The binder covers a mostly helical surface of eukaryotic translation initiation factor 3 subunit M (eif3m) from Schizosaccharomyces pombe, where acidic side chains lie among small and polar ones. It is an antibody Fv with a heavy and a light chain. Every structure and every shift in binding described here comes from computation, not measurement.

Target sequence: DDEQSFAFLLEAVKMDNSTADEAVRELVQRAVNSPKYFFFDDIVTLPPVQQLEQSTLQLLGILSGGMTDDYVSWVAENHAHCQHQKFDEDAIARKMKLLTIASLATQAPNNTLSYGDVAKSLKIDENEVELWIIDVIRAGLVEGRMSQLTKTLSIHRSSY

Starting design: VH: EVTLKESGPALVKPTQTLTLTCTFSGFSLSDRGVAVGWIRQPPGKALEWLASIFYNDDKWYNPSLKNRLTISKDTSKNQVVLTMTNMDPVDTATYYCARLDLGYMDVWGQGTMVTVSS VL: DIQMTQSPSSLSASVGDRVTITCLASEDIHSYLAWYQQKPGKAPKLLIYAASSLQSGVPSRFSGSGSGTDYTLTISSLQPEDFATYYCQQSYAIPRTFGGGTKVEIK

This is the structural model for those sequences.
Amino acid sequence: DDEQSFAFLLEAVKMDNSTADEAVRELVQRAVNSPKYFFFDDIVTLPPVQQLEQSTLQLLGILSGGMTDDYVSWVAENHAHCQHQKFDEDAIARKMKLLTIASLATQAPNNTLSYGDVAKSLKIDENEVELWIIDVIRAGLVEGRMSQLTKTLSIHRSSY
Amino acid sequence: EVTLKESGPALVKPTQTLTLTCTFSGFSLSDRGVAVGWIRQPPGKALEWLASIFYNDDKWYNPSLKNRLTISKDTSKNQVVLTMTNMDPVDTATYYCARLDLGYMDVWGQGTMVTVSS
Amino acid sequence: DIQMTQSPSSLSASVGDRVTITCLASEDIHSYLAWYQQKPGKAPKLLIYAASSLQSGVPSRFSGSGSGTDYTLTISSLQPEDFATYYCQQSYAIPRTFGGGTKVEIK
């Protein structure tokens, strides 16, 4: 239901550059809050989206190509903006961690990503890393095999 | 150890443009998440935030002064510069720069007093 | 702009006293609040961030509490070095705004 109405809204905004401001804002709100939506290039490039507030455009840029630290610094300046726009700060923080792992996986030399590098980038304890990797695989962003022996993720495919 | 130091003219005439430089050490604006802000304090009065600049060149200005303020950085020199146009005697204050950590000003410079008078 | 109202504007206290300073925000600031100490001729020093978190190197006699619009800085046993002016500051919305200050003087 929510997924179907989101897909309809996204297609409507793609088809009509003069889409009403309220519909464009609803699209962005639902995309940033959704635990299942990850590909923000499709949204940030839409002409009606480009007319939104600078703070919103900054967030969309972070979601399309940034890292967890970019979000952490942006949200520290934008708590009131998030409240006004009904952006769920915690949902976005979680999404940014998954996107950060996906970005690291795409860039990993020899298709091998160490748990240490993940822990450093996400600012988490190394013992938490496997749970996050499971989540990023379940999200469909990365395919690979974990090794507790070597504390690495061997990357077979990265969609991000 | 993190330090910041403000420099600029002590006396400015009304209508002139003030240029202040913050020189810092112990951190870099090439570091992700790092920012520097400017705050002023008129003699005997409360503090007023002016502007902030982030590692990624994002800039935030106090809306009441937005048309008068420009903030910029030179990462290679560890400097942040604030320019404030059309100075008036009410702008007489001590001007501070500070490092921002998660939106809080955790290390401040010593401040520089700027007097606006004919 | 979010208005920050501090009370009292000044107070006199003796060494060893428990001192309480309050800060009222004109709207909910969701605990995005800092407390600063400023001595004459010196820059402010961060004491408390996020309403209740103690900054590194700050003595444990300082504590912060509150939520919503009402926030409190407490000094549990006032020391000679604590005579200063104290400011609250909200980091919830742009522009960041400060309270008017509370001057703590020796009795």

Numbering is sequential along each chain, with no antibody scheme. Binder residues are marked heavy or light, and all others belong to the target. Each round alters the reference, the best design so far, and is judged against it.

What happens when heavy G103W puts a tryptophan into CDR-H3? Predicted affinity decreases sharply. Heavy Gly103 only grazes the target's Ala76 and Glu77, and with tryptophan the binder has no reliable placement. Sparse contact need not mean spare room: a glycine may lie too near a helix for a large ring to fit.

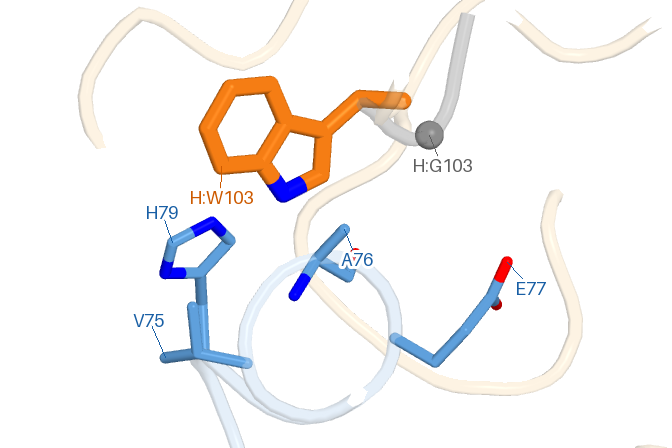
Heavy G103W, with the old residue in gray, the new one in orange, and target Val75, Ala76, Glu77 and His79 in blue. Only one of the repeated predictions is pictured each time, with dashes for its possible hydrogen bonds; a bond that most other predictions lack is treated as absent in the text.

How does heavy Y55M, in CDR-H2, compare? It ranks about the same, so the reference stands. Heavy Tyr55 hydrogen-bonds to Asp70, whereas methionine merely brushes that residue. This suggests that the bond adds little, as often happens when water can serve as an alternative partner.

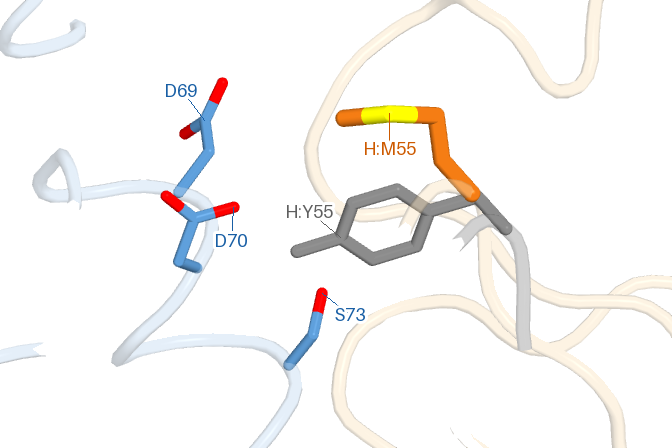
Heavy Y55M beside target Asp69, Asp70 and Ser73.

Does light H30Q, in CDR-L1, make a difference? The predicted effect is roughly neutral, and the change is not kept. Glutamine turns the histidine's faint contact with Gln83 into a hydrogen bond. Meanwhile, heavy Arg32 stops resting against Met67 and heavy Phe54 against Ser73, so the gain and losses may cancel.

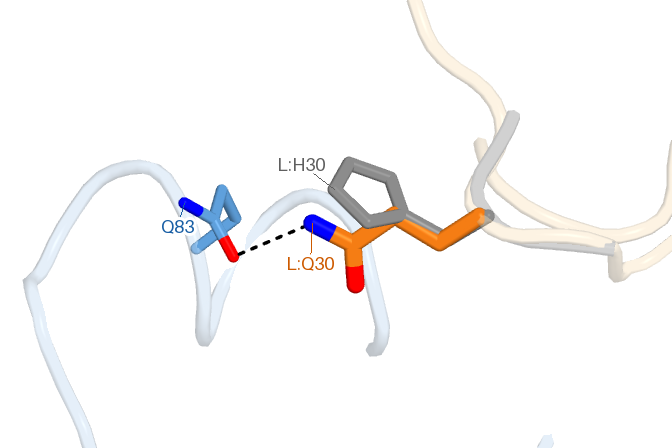
Light H30Q with target Gln83.

What does a larger ring do in heavy Y55W? It is predicted to improve binding, and this variant becomes the reference. In place of the tyrosine's hydrogen bond to Asp70, tryptophan lies against Asp69 and Asp70 and hydrogen-bonds to Ser73. Around it, heavy Arg32 gains a salt bridge to Asp69, heavy Asn56 a hydrogen bond to Asp70, and heavy Trp60 contact with Trp74. A broad ring with its own NH donor seems to suit this patch better than tyrosine or methionine.

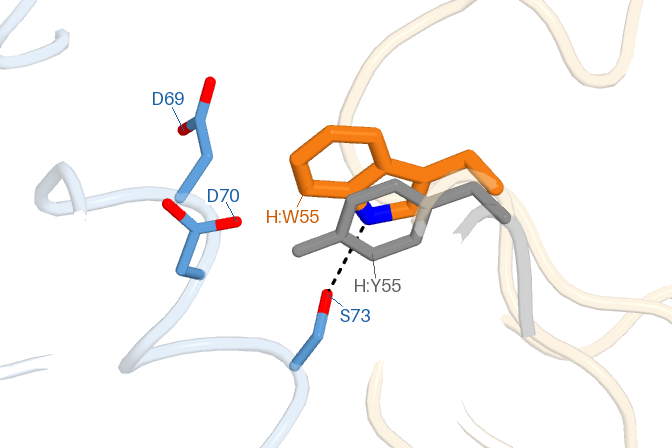
Heavy Y55W among target Asp69, Asp70 and Ser73.

What follows when light Y92D brings an acid into CDR-L3? The design ranks far worse. Light Tyr92 sits against His79 and Ala80, and its backbone hydrogen-bonds to the backbone of Ala80. With aspartate, no dependable pose emerges. Losing the ring is a likely cause, and a negative charge near an acidic surface may add to the cost.

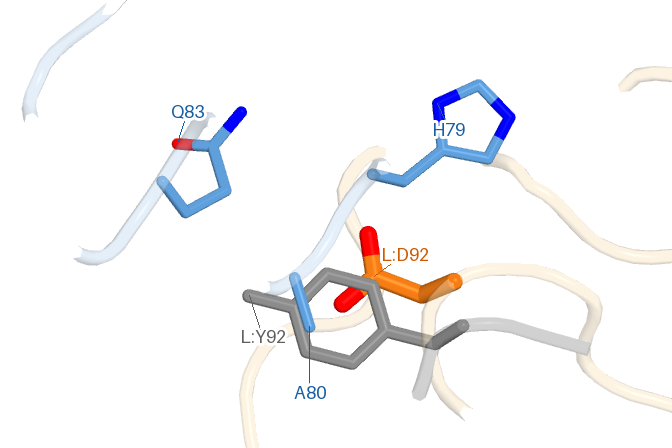
Light Y92D with target His79, Ala80 and Gln83.

How does heavy F54N fare, trading a ring in CDR-H2 for a small amide? Predicted affinity decreases. Heavy Phe54 covers Ser73 and Glu77, but asparagine hardly reaches Ser73. Heavy Arg32 and heavy Trp55 also lose their hold on Asp69. New contacts elsewhere, including a hydrogen bond from light Tyr32 to Glu89, apparently do not compensate.

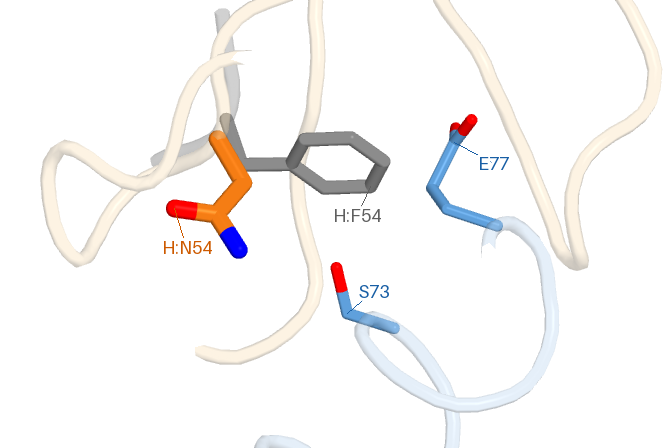
Heavy F54N next to target Ser73 and Glu77.

What does a positive charge in CDR-L1 bring, through light Y32K? The predicted effect is strongly negative. Light Tyr32 both leans on His79 and hydrogen-bonds to it, while the lysine variant cannot be placed with any certainty. Although the target is acidic, this spot seems to favor a flat polar ring over a flexible charged chain.

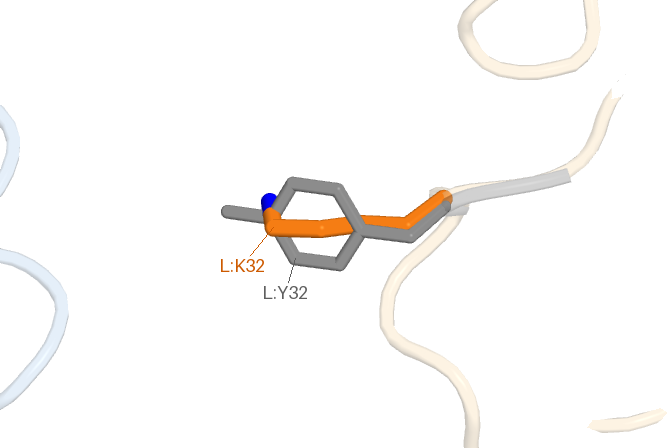
Light Y32K, with the old binder laid onto the new pose and no target residue near enough to draw.

And heavy G33F, which adds a ring to CDR-H1? It is predicted to impair binding severely. Heavy Gly33 makes only glancing contact with Ser73, and phenylalanine leaves the binding pose unresolved. The ring may crowd the interface, or the loop may need a backbone shape that glycine adopts more easily.

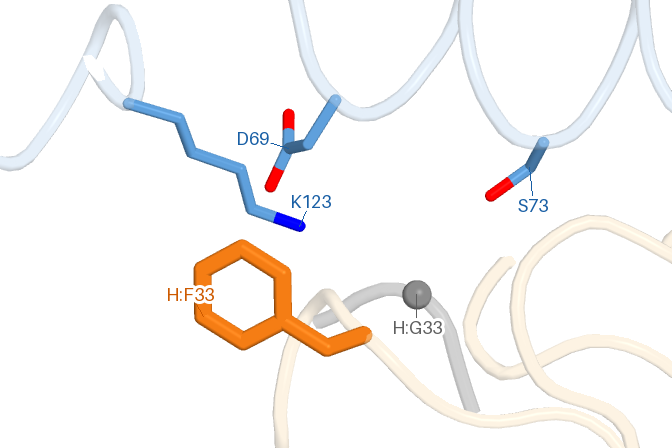
Heavy G33F with target Asp69, Ser73 and Lys123.

What comes of adding a hydroxyl with heavy F54Y? Predicted affinity increases greatly, and the change joins heavy Y55W in the reference. Tyrosine keeps the ring against Ser73 and Glu77 and adds a hydrogen bond to Glu77, whose carboxylate is a good acceptor. Elsewhere, heavy Arg32 gains a backbone hydrogen bond with Lys123, light Tyr32 bonds to Glu89, and light Tyr92 meets Gln83, though heavy Trp60 leaves Gln58. The benefit probably combines the new bond with a better fit across both chains.

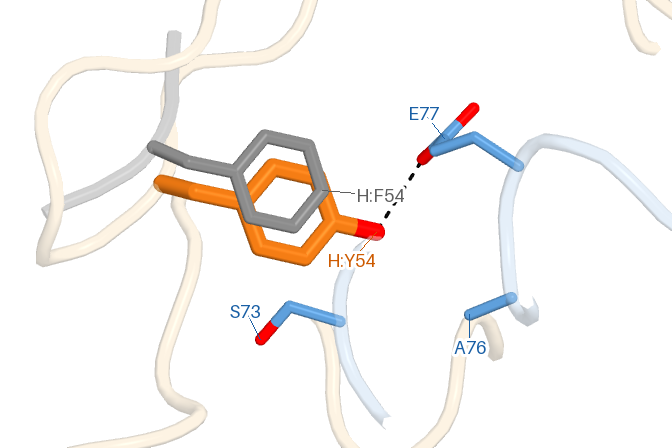
Heavy F54Y beside target Ser73, Ala76 and Glu77.

How do heavy S52K and light Y92A behave together? The pair ranks far worse. In the reference, heavy Ser52 of CDR-H2 just reaches Glu77, and light Tyr92 spans His79, Ala80 and Gln83. The variant has no trustworthy pose. Removing the ring could explain this, in line with light Y92D, but lysine may also be too long for its site, and the round cannot separate the two.

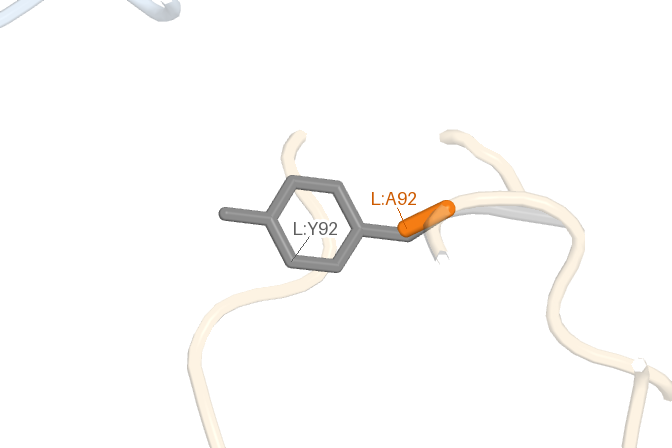
Light Y92A, with the old binder superimposed on the new pose and no target residue within drawing range.

What about pairing heavy S52N with heavy W60Y, both in CDR-H2? The predicted effect is positive, and both changes enter the reference. Asparagine forms a hydrogen bond to Glu77, which the shorter serine only skims, while tyrosine rests on Glu77 as tryptophan does. The extra bond is a plausible explanation, but neither change is tested alone, so the credit belongs to the pair.

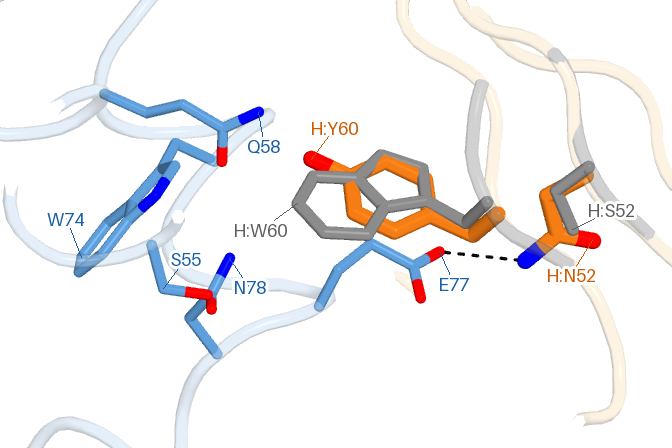
Heavy W60Y and heavy S52N with target Ser55, Gln58, Trp74, Glu77 and Asn78.

What happens when heavy R32K exchanges one positive residue for another in CDR-H1? Predicted affinity falls steeply. Heavy Arg32 lies along Met67 and Asp69, forms salt bridges with Asp69 and Asp70, and has a backbone hydrogen bond with Lys123. Lysine yields no convincing placement. Charge alone seems insufficient, perhaps because arginine's broad guanidinium group can engage neighboring acids in a way that a single amine cannot.

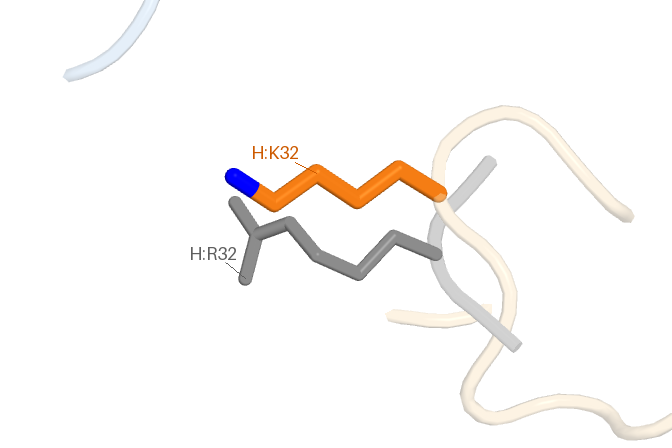
Heavy R32K, with the old binder overlaid on the new pose and no target residue close enough to show.

Where does the combination of heavy Y54S and light Y32H land? It ranks worse than the reference. Serine has no lasting contact with the target, giving up the tyrosine's hold on Ser73 and Glu77. Histidine preserves the packing and hydrogen bond with His79 but lacks the bond to Glu89. Heavy Arg32 also loses its bond with Lys123, and heavy Trp55 its contact with Asp69. Either change could contribute, though heavy F54N makes the missing ring a reasonable suspect.

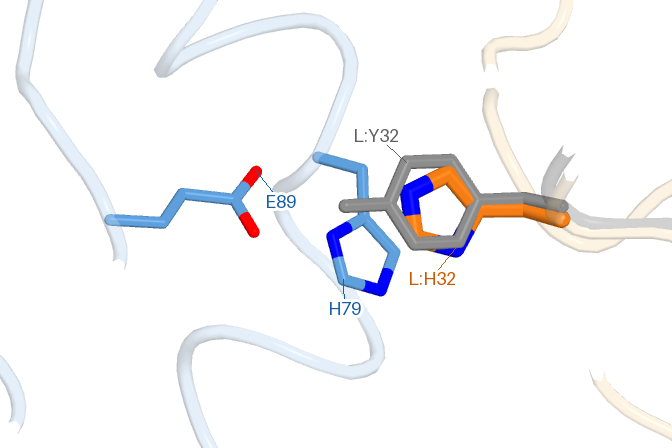
Light Y32H with target His79 and Glu89.

How does an aromatic side chain serve in heavy R32W? It is predicted to impair binding greatly. Tryptophan retains the arginine's contacts with Met67 and Asp69 and the backbone bond with Lys123, but forms no salt bridges. Since the rest survives, pairing with Asp69 and Asp70 is probably much of what arginine contributes.

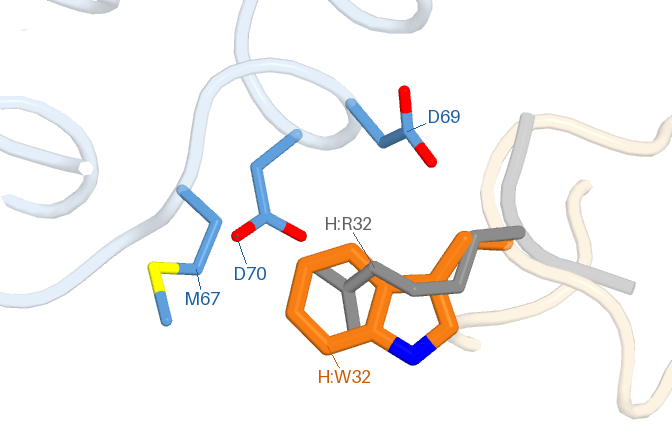
Heavy R32W among target Met67, Asp69 and Asp70.

The best design overall carries heavy S52N, F54Y, Y55W and W60Y, with the light chain unchanged. It ranks far better than the start, and its interface is predicted with confidence.

Final design: VH: EVTLKESGPALVKPTQTLTLTCTFSGFSLSDRGVAVGWIRQPPGKALEWLANIYWNDDKYYNPSLKNRLTISKDTSKNQVVLTMTNMDPVDTATYYCARLDLGYMDVWGQGTMVTVSS VL: DIQMTQSPSSLSASVGDRVTITCLASEDIHSYLAWYQQKPGKAPKLLIYAASSLQSGVPSRFSGSGSGTDYTLTISSLQPEDFATYYCQQSYAIPRTFGGGTKVEIK

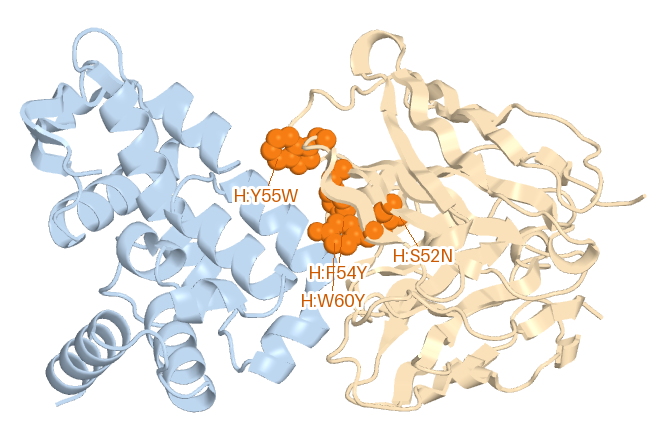
The whole final complex, with the target in pale blue, the binder in pale orange, and side chains that differ from the start as orange spheres.

On this target, the predictions favor aromatic rings that lie against the helical surface while also offering hydrogen bonds. At Asp69 and Asp70, they prefer arginine at heavy 32 for its salt bridges and tryptophan at heavy 55 for its breadth and its bond to Ser73. Around Glu77, they favor tyrosine at heavy 54 and the pairing of heavy Asn52 with heavy Tyr60, alongside a salt bridge from light Arg96, which no round tests. Light Tyr32 and light Tyr92 complete the interface, with their rings against His79 and further contacts to Ala80, Gln83 and Glu89.

The predictions argue against bulky rings in place of heavy Gly33 or heavy Gly103, against lysine or tryptophan for heavy Arg32, and against trading the rings at heavy 54, light 32 or light 92 for small or charged side chains. An added hydrogen bond appears most useful when the packing around it is preserved.